The target is a FAS1-like dehydratase domain-containing protein from Pseudomonadota.

Target sequence: MIDKTLIGKVIADFRTTAAASQLRFFAKATGETNPVYTDEAAARDAGHPGLPLPPTFLFSLELVQPPSAWRDELGIKVERILHGEQSFDYHRMAYAGDTLHLQTRITDIYEKKGGALDFVVRETRVTNQDGEHVADLRSVLVQRNG

Starting minibinder: MLSRDERYRVKVKKPDAFSEAYYLIYKNFGGDEKEKDKAIEKVRKIAKKNGFKSIKSFATIEFLD

This is the structural model for those sequences.
């Protein structure tokens, strides 16, 4: 059973940047073939000031977060976790070289199946170096108890 | 073409497999070319194991008004 008083807790707050080399590797790994994401000339021809981040790239940046004790505080055991849901709501495009601020908060904790399943909802707000809202990421973690 | 101003939502199919693949990508951002090639191969296998051509296919884009 996960402590519901942790709803609202900020569990990560950090800044990171994306490099063009990371984007090229990401495109190969994920099967992204649109040159807009890897070729600066193609991006400019499409009206971008630089290489736009592919729609799911922000999740790989969220994983860069500094170590924290929030899983231990919640009593979460890594071997019992499944990633149940992932989504992104975009407000504004981000580009390679942007300094992105990621702040992650626990927004809900609930159980199902009489406590056999615990759900932890995490939401990450992403803003750029100008304070503009880029995206909100939402993750639901599911822990089996038993 | 996605524009600078468009509001859109991305939803992920098979989020557990997606997360596994992205962990491999993240771990190898600083890798040499051989390490990155191995990670790419593993990520592609995760996609195929889950019935997709690539990890990109896990994502669905819905434009918001």
């Amino acid at each position: 059973m996960i402590d519901k008083t942790l709803i609202g807790k900020v569990i990560a707050d950090f800044r990171t940047t994306a490099a063009a080399s990371q984007l090229r590797f990401f495109a190969k790994a994920t099967g992204e073939t649109n040159p807009v994401y890897t070729d600066e000339a193609a991006a400019r021809d499409a009206g971008h000031p630089g290489l736009p981040l592919p729609p799911t790239f922000l999740f790989s940046l969220e994983l860069v977060q500094p170590p924290s004790a929030w899983r231990d505080e919640l009593g979460i055991k890594v071997e019992r976790i499944l990633h149940g849901e992932q989504s992104f709501d975009y407000h504004r495009m981000a580009y390679a070289g942007d300094t992105l601020h990621l702040q992650t908060r626990i927004t809900d904790i609930y159980e199902k199946k009489g406590g056999a399943l615990d759900f932890v909802v995490r939401e990450t707000r992403v803003t750029n170096q100008d304070g503009e809202h880029v995206a909100d990421l939402r993750s639901v973690l599911v822990q089996r108890n038993g | 073409m996605l524009s600078r101003d468009e509001r859109y939502r991305v939803k992920v199919k098979k989020p557990d497999a997606f997360s596994e693949a992205y962990y491999l990508i993240y771990k190898n951002f600083g890798g040499d070319e051989k390490e990155k090639d191995k990670a790419i191969e593993k990520v592609r296998k995760i996609a195929k194991k889950n019935g997709f051509k690539s990890i990109k296919s896990f994502a669905t884009i819905e434009f918001l008004d």

Every structure here is computed, and every verdict rests on prediction rather than measured affinity.

We begin with Tyr8→Phe + Tyr26→Gln + Phe29→Leu. Replacements are always in the binder, and the residues they touch belong to the target. Tyr8, in the first strand, pairs backbones with Tyr90; Tyr26, in the first helix, touches Leu63 and Val64; loop residue Phe29 meets Gln22, Phe25, Phe57 and Ser60. Against the baseline, our best design so far, the predicted hold is neither firmer nor looser. Phe8 adds Pro55 and Met93 while Leu29 loses Phe57 and Ser60, perhaps an even trade.

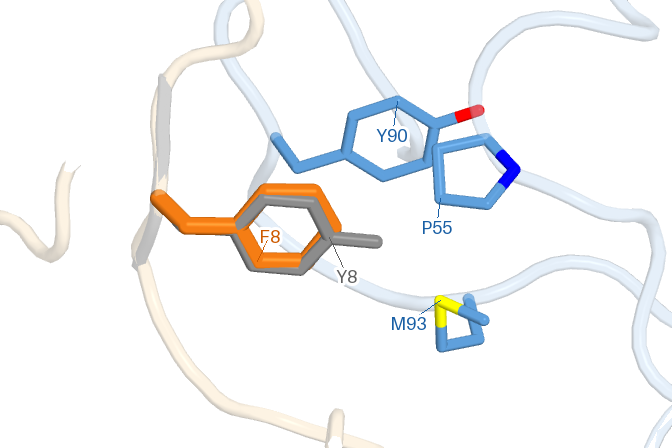
Tyr8→Phe beside target Pro55, Tyr90 and Met93, with the old side chain gray, the new orange and the target blue. Here and below, any dashes link polar atoms that lie close in one sampled model; some don't hold up in repeat predictions, and the text doesn't count them.

Now take Arg4→Lys + Pro15→Ile + Lys56→Ala. Loop residues Arg4 and Lys56 hydrogen-bond to Met93 and Tyr95 and form a salt bridge with Glu32, respectively; helical Pro15 rests on His83 through Glu85. The computed outcome is a steep decline. Ile15 keeps its partners, but those polar links vanish, a plausible cause.

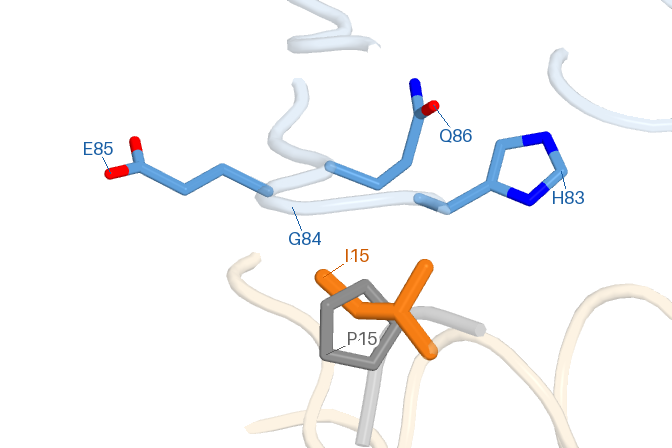
Pro15→Ile beside target His83 through Gln86.

Consider Glu6→Gly + Arg7→Lys + Ile25→Leu. In the opening loop, Glu6 hardly reaches the target and Arg7 hydrogen-bonds to Tyr90 and His91; helical Ile25 touches Phe25, Phe26 and Ala29. The predicted verdict is essentially unchanged binding. Lys7 still bonds to His91 and Leu25 keeps all three partners, so similar chemistry seems to suffice.

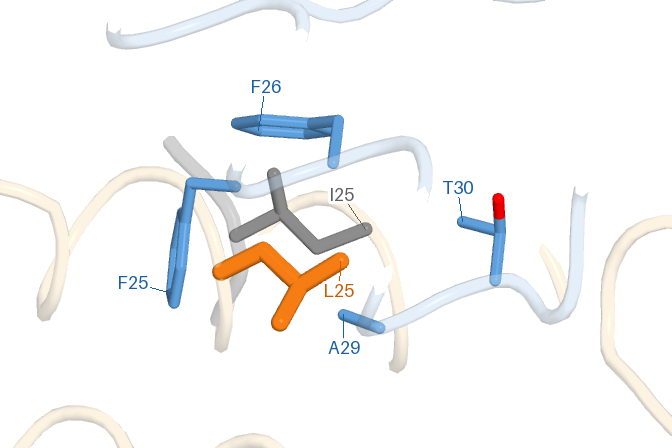
Ile25→Leu beside target Phe25, Phe26, Ala29 and Thr30.

In Leu2→Ile + Arg7→Glu + Val12→Leu, Leu2 starts against Pro55, Arg7 against Tyr90 and His91, and strand residue Val12 paired with Gln86. The modelled grip is looser than the baseline's. Leu12 gains Phe59 and Phe88, but Glu7 loses the Tyr90 bond, and backbone bonds to Met93 and His83 disappear. Extra bulk may be unsettling the fit.

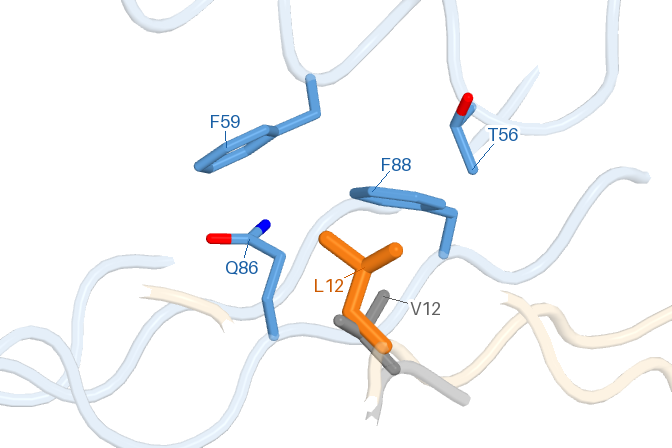
Val12→Leu beside target Thr56, Phe59, Gln86 and Phe88.

Next comes Asp5→Thr + Asp16→Tyr + Val43→Leu. Loop residue Asp5 and second-helix Val43 only graze the target; Asp16, in the first helix, touches Leu82 and bonds to His83's backbone. Predicted binding shows no real change. Leu43 reaches Ala29, and Tyr16 keeps Leu82 and the backbone pairing, suggesting the acid is dispensable.

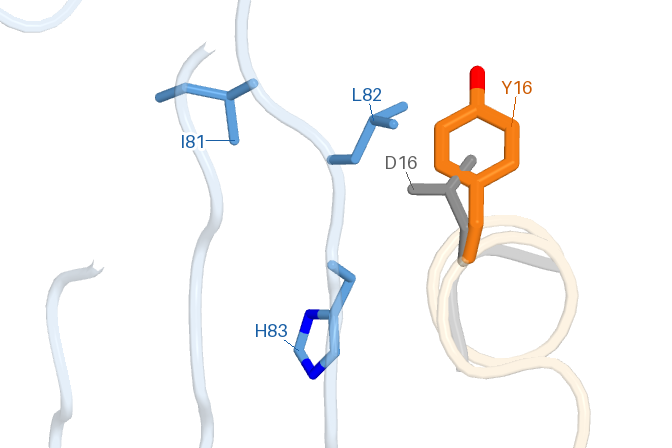
Asp16→Tyr beside target Ile81, Leu82 and His83.

We turn to Leu2→Phe + Lys11→Leu + Asn28→Gln. Leu2 touches Pro55, strand residue Lys11 brushes Gln86 and Ser87, and helical Asn28 meets Phe25. The computed verdict is comparable binding. Phe2 adds Met93 and a backbone bond to His48, while the others keep their partners. These positions are probably peripheral.

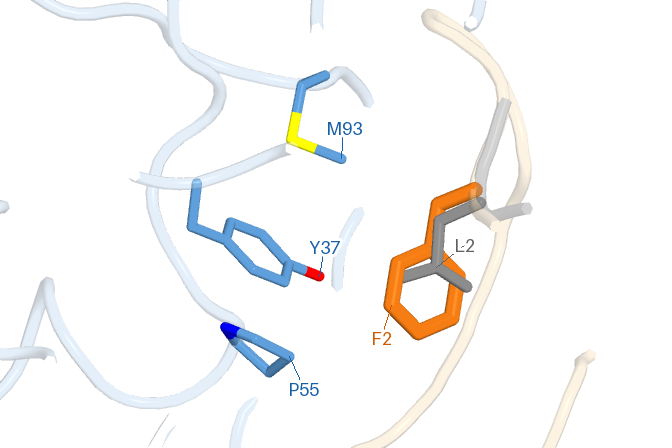
Leu2→Phe beside target Tyr37, Pro55 and Met93.

Now try Arg9→Tyr + Lys36→Leu + Ile61→Gly. Arg9, in the first strand, forms a salt bridge with Asp89; second-helix Lys36 touches Phe25; second-strand Ile61 touches Pro55. The predicted hold is far looser. Tyr9 meets Ser87 and Asp89 but cannot supply the charge, and Gly61 loses Pro55. The missing bridge may matter, as may putting flexible glycine in a strand.

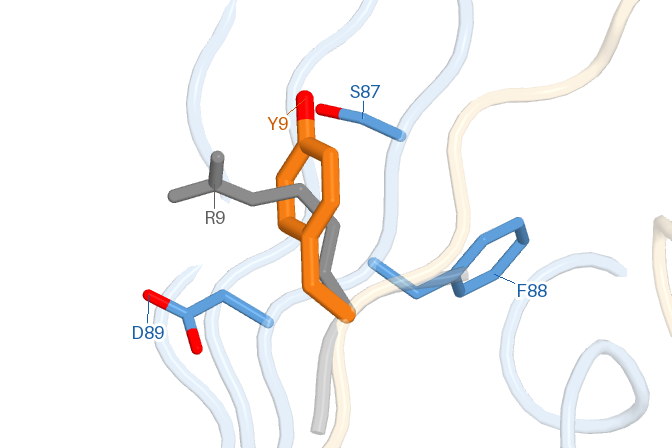
Arg9→Tyr beside target Ser87, Phe88 and Asp89.

Take Val10→Phe + Phe18→Met + Lys36→Tyr. Strand residue Val10 lies on Phe88 and Tyr90, first-helix Phe18 on Thr56 and Phe59, and Lys36 on Phe25. The modelled result is a large decline. Phe10 adds Pro55, while Met18 trades Thr56 for Gln86 and Phe88. Crowding at 10 or losing the ring at 18 could be responsible.

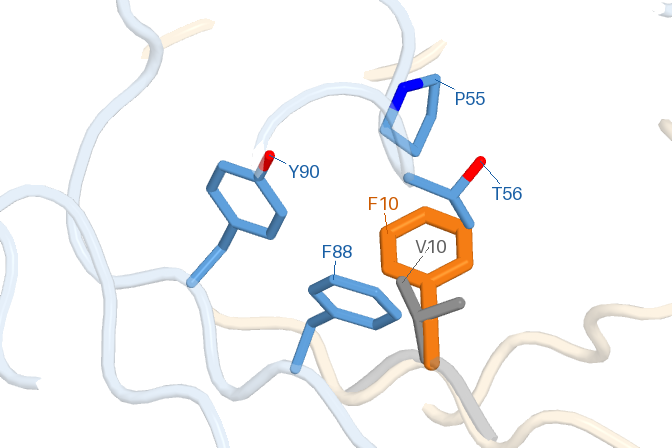
Val10→Phe beside target Pro55, Thr56, Phe88 and Tyr90.

In Glu6→Asp + Phe29→Arg + Ala39→Arg, Glu6 and second-helix Ala39 make only glancing contact, whereas Phe29 sits among Gln22, Phe25, Phe57 and Ser60. The prediction is reduced binding. Arg29 loses that packing, and the binder's Tyr26 leaves Leu63 and Val64. A charged side chain probably suits this aromatic patch poorly.

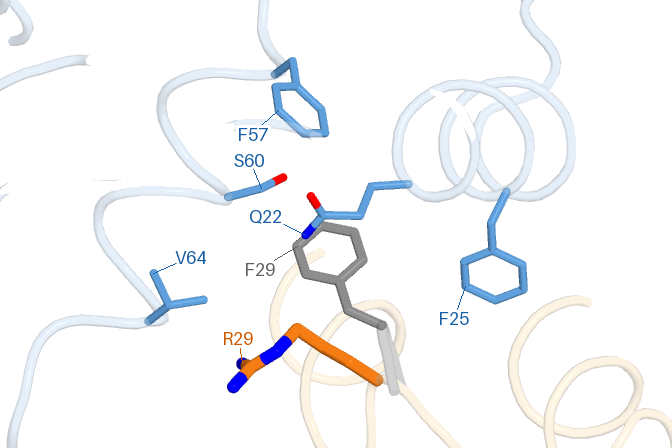
Phe29→Arg beside target Gln22, Phe25, Phe57, Ser60 and Val64.

Consider Leu2→Glu + Asn28→Leu + Phe29→Tyr. Leu2 touches Pro55, Asn28 touches Phe25, and Phe29 occupies that same patch. The computed hold is about as firm as the baseline's. Glu2 gives up Pro55, Leu28 keeps Phe25, and Tyr29 retains most partners and hydrogen-bonds to Ser60. Position 29 apparently accepts various large, uncharged side chains.

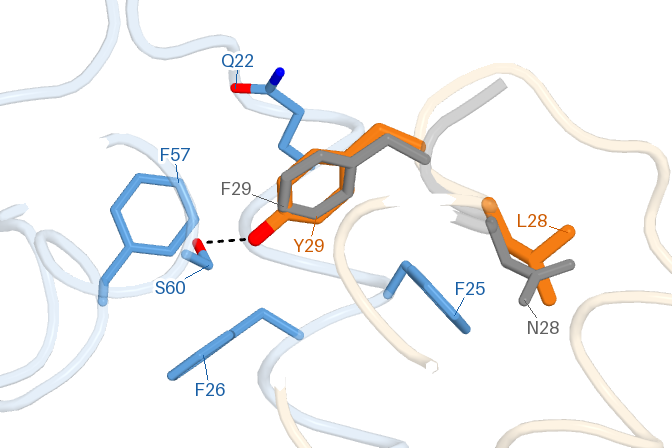
Phe29→Tyr and Asn28→Leu beside target Gln22, Phe25, Phe26, Phe57 and Ser60.

Next is Asp16→Arg + Phe18→Glu + Ile40→Val. Asp16 engages Leu82 and His83, Phe18 covers Thr56 and Phe59, and second-helix Ile40 meets Phe25, Lys28 and Ala29. Predicted binding declines sharply. Val40 keeps its partners, but Arg16 switches to Ile81's backbone and Glu18 scarcely makes contact. Losing both the His83 bonds and the aromatic packing is the likely cost.

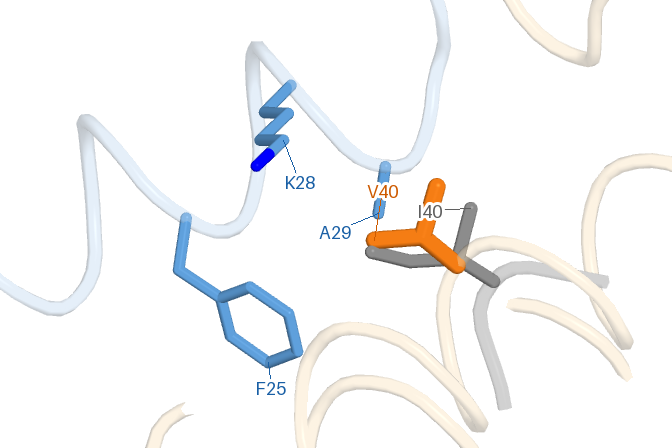
Ile40→Val beside target Phe25, Lys28 and Ala29.

We move to Asp5→Ser + Phe18→His + Ile40→Met. Asp5 skims His91 and Arg92, Phe18 covers Thr56 and Phe59, and Ile40 lies on Phe25, Lys28 and Ala29. The modelled verdict is weaker binding. Met40 preserves those contacts; His18 bonds to Gln86 but loses Phe59. A small polar ring seems a poor substitute beside that hydrophobic residue.

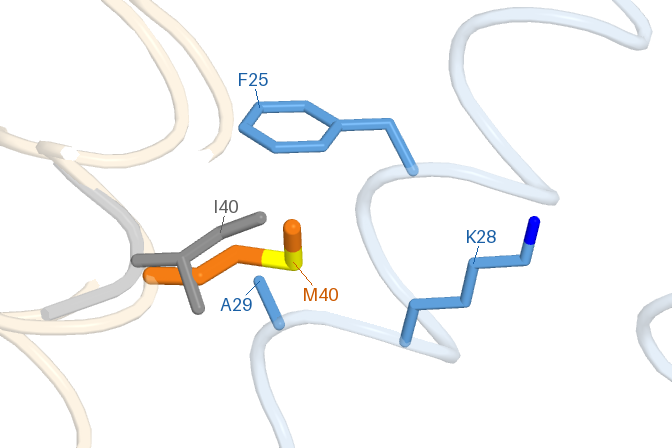
Ile40→Met beside target Phe25, Lys28 and Ala29.

Now take Val10→Leu + Ser54→Asn + Ile61→Leu. Val10 lies on Phe88 and Tyr90, loop residue Ser54 bonds to Thr30's backbone, and Ile61 touches Pro55. The predicted grip stays level with the baseline's. Asn54 shifts to Gly31, and Leu10 picks up Pro55 as Leu61 releases it, so one leucine may compensate for the other.

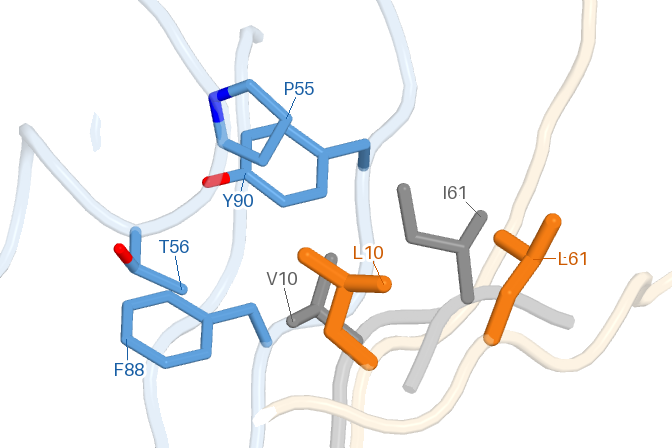
Val10→Leu and Ile61→Leu beside target Pro55, Thr56, Phe88 and Tyr90.

Consider Ser3→Lys + Ser19→Val + Tyr22→Gln. Loop residue Ser3 grazes Met93. In the first helix, Ser19 touches Phe59 and His83, while Tyr22 touches Phe26, Thr56, Phe59 and Ser60, hydrogen-bonding to Thr56. The computed outcome is an improvement, and this becomes the baseline. Val19 offers the same partners a nonpolar surface, and the binder's new Gln22 bonds to the backbones and side chains of Thr56 and Ser60. Either could help, but neither is tested alone.

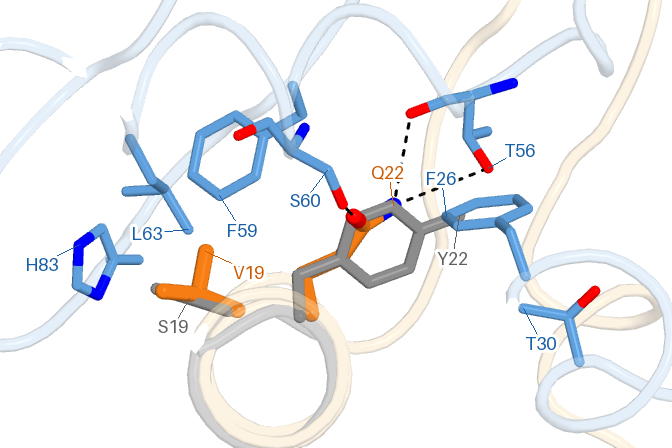
Tyr22→Gln and Ser19→Val beside target Phe26, Thr30, Thr56, Phe59, Ser60, Leu63 and His83.

To that design we add Asp5→Glu + Pro15→Val + Tyr26→Gln. Asp5 now forms a salt bridge with Arg92, Pro15 rests on His83 through Glu85, and Tyr26 touches Leu63 and Val64. The prediction is much the same binding. Glu5 keeps the bridge, Val15 its partners, and Gln26 meets Ser60 and Leu63. Proline itself appears unnecessary.

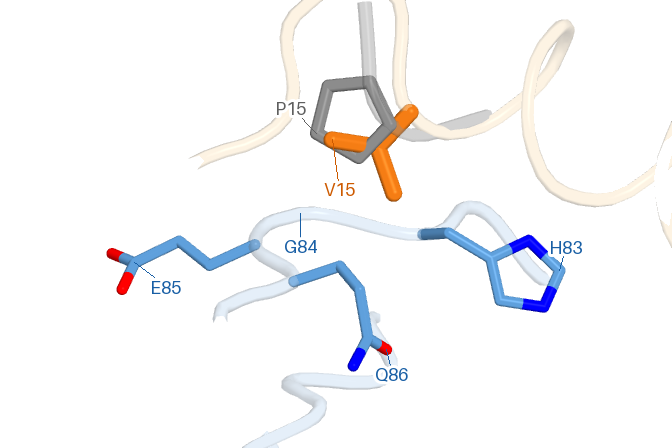
Pro15→Val beside target His83 through Gln86.

Next comes Asp16→Leu + Phe18→Glu + Ile40→Pro. Asp16 engages Leu82 and His83, Phe18 now spans Thr56, Phe59, Gln86 and Phe88, and Ile40 meets Phe25, Lys28 and Ala29. The modelled hold is looser than the baseline's. Leu16 loses the His83 bonds, Glu18 only bonds to Thr56, and Pro40 retains just Ala29. Lost packing probably contributes, and proline may distort the helix.

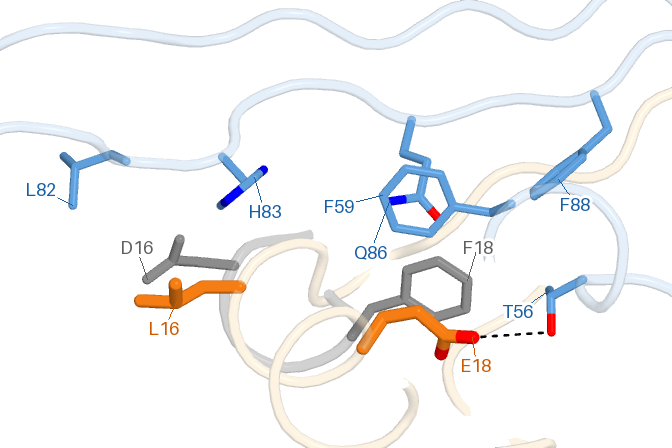
Phe18→Glu and Asp16→Leu beside target Thr56, Phe59, Leu82, His83, Gln86 and Phe88.

Take Glu6→Asp + Phe18→Trp + Lys36→Gln. Glu6 skims Tyr90 and His91, Phe18 spans Thr56, Phe59, Gln86 and Phe88, and Lys36 touches Phe25. Predicted binding improves, and we carry all three forward. Each keeps its partners; the binder's Asp16 regains backbone pairing with His83, while its Gln22 loses hydrogen bonds. Tryptophan's broader ring may fill the site better, though the contacts cannot settle the credit.

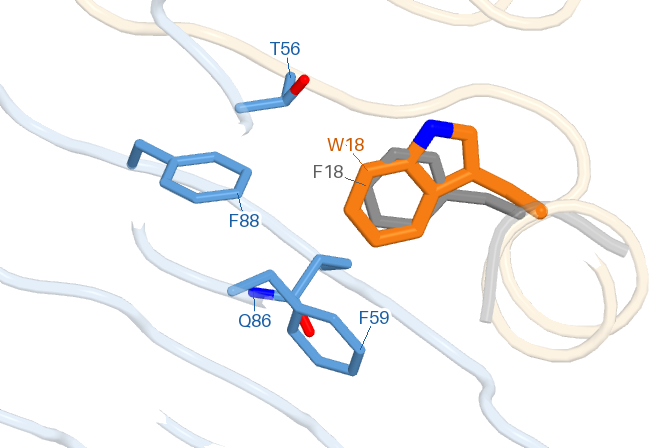
Phe18→Trp beside target Thr56, Phe59, Gln86 and Phe88.

Now try Met1→Asp + Asp16→Glu + Tyr26→Leu. Terminal Met1 brushes Val36, Asp16 engages Leu82 and His83, and Tyr26 touches Leu63 and Val64. The computed verdict is unchanged binding. Asp1 bonds to Asn34, Leu26 keeps Leu63, and Glu16 retains Leu82 and a bond to His83's backbone, which may be enough.

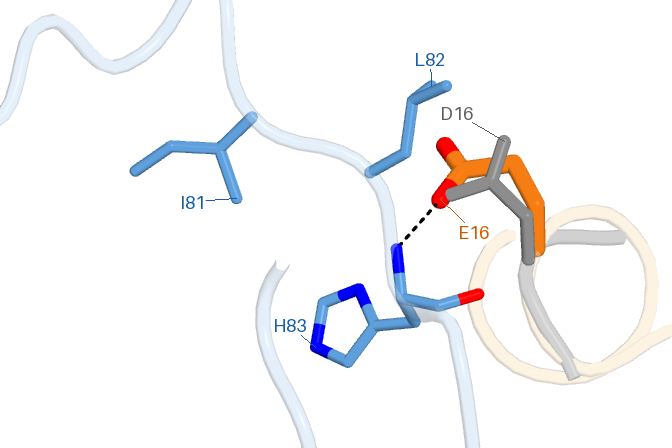
Asp16→Glu beside target Ile81, Leu82 and His83.

Consider Asp16→Asn + Tyr26→Gln + Phe29→Leu. Asp16 engages Leu82 and His83, Tyr26 meets Leu63 and Val64, and Phe29 touches Gln22, Phe25, Phe26, Phe57 and Ser60. The predicted hold is neither firmer nor looser. Asn16 still bonds to His83's backbone, Gln26 keeps Leu63, and Leu29 keeps Gln22, Phe25 and Phe57, apparently preserving the essentials.

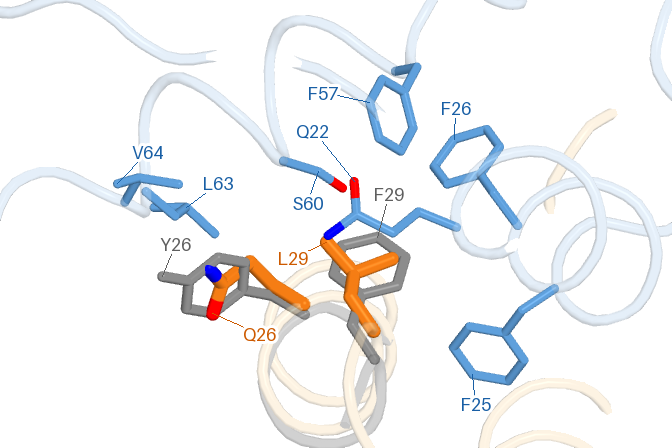
Phe29→Leu and Tyr26→Gln beside target Gln22, Phe25, Phe26, Phe57, Ser60, Leu63 and Val64.

The best design overall, predicted to bind better than the start, combines Ser3→Lys + Ser19→Val + Tyr22→Gln with Glu6→Asp + Phe18→Trp + Lys36→Gln.

Its sequence: MLKRDDRYRVKVKKPDAWVEAQYLIYKNFGGDEKEQDKAIEKVRKIAKKNGFKSIKSFATIEFLD

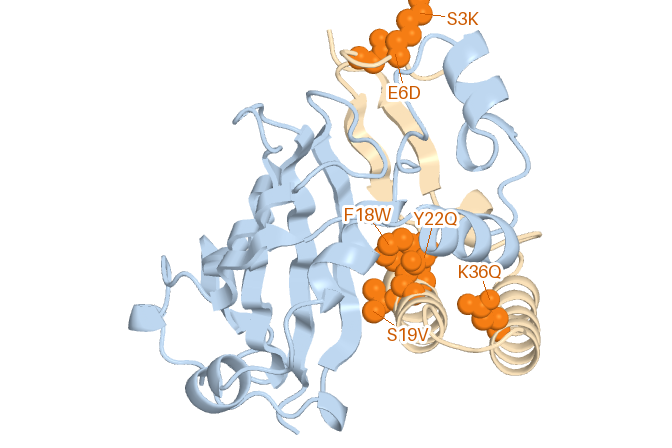
The final complex, target pale blue and binder pale orange, with side chains changed from the start as orange spheres.

So what does this target want? Remembering that replacements always come in groups, the predictions favor a strand that pairs binder positions 8, 10 and 12 with target Tyr90, Phe88 and Gln86, using an aromatic at 8, valine or leucine at 10, and valine at 12. Around it, they favor keeping the binder's Arg4, a basic residue at 7, and the salt bridges from its Arg9 and Lys56 to target Asp89 and Glu32.

Along the first helix, they favor a large hydrophobic aromatic at 18, with tryptophan in the best design, alongside valine at 19 and glutamine at 22, all against target Phe59. Position 16 can vary if it keeps touching target Leu82 and bonding to His83's backbone. Around target Phe25, they favor nonpolar packing from binder positions 25, 29 and 40, while positions 2, 5, 26 and 28 are more forgiving.

The predictions argue against smaller or charged residues at 18, arginine at 29, phenylalanine at 10, and glycine or proline within the binder's strands or second helix. Above all, they favor preserving the strand pairing and the aromatic contacts over simply touching more of the target.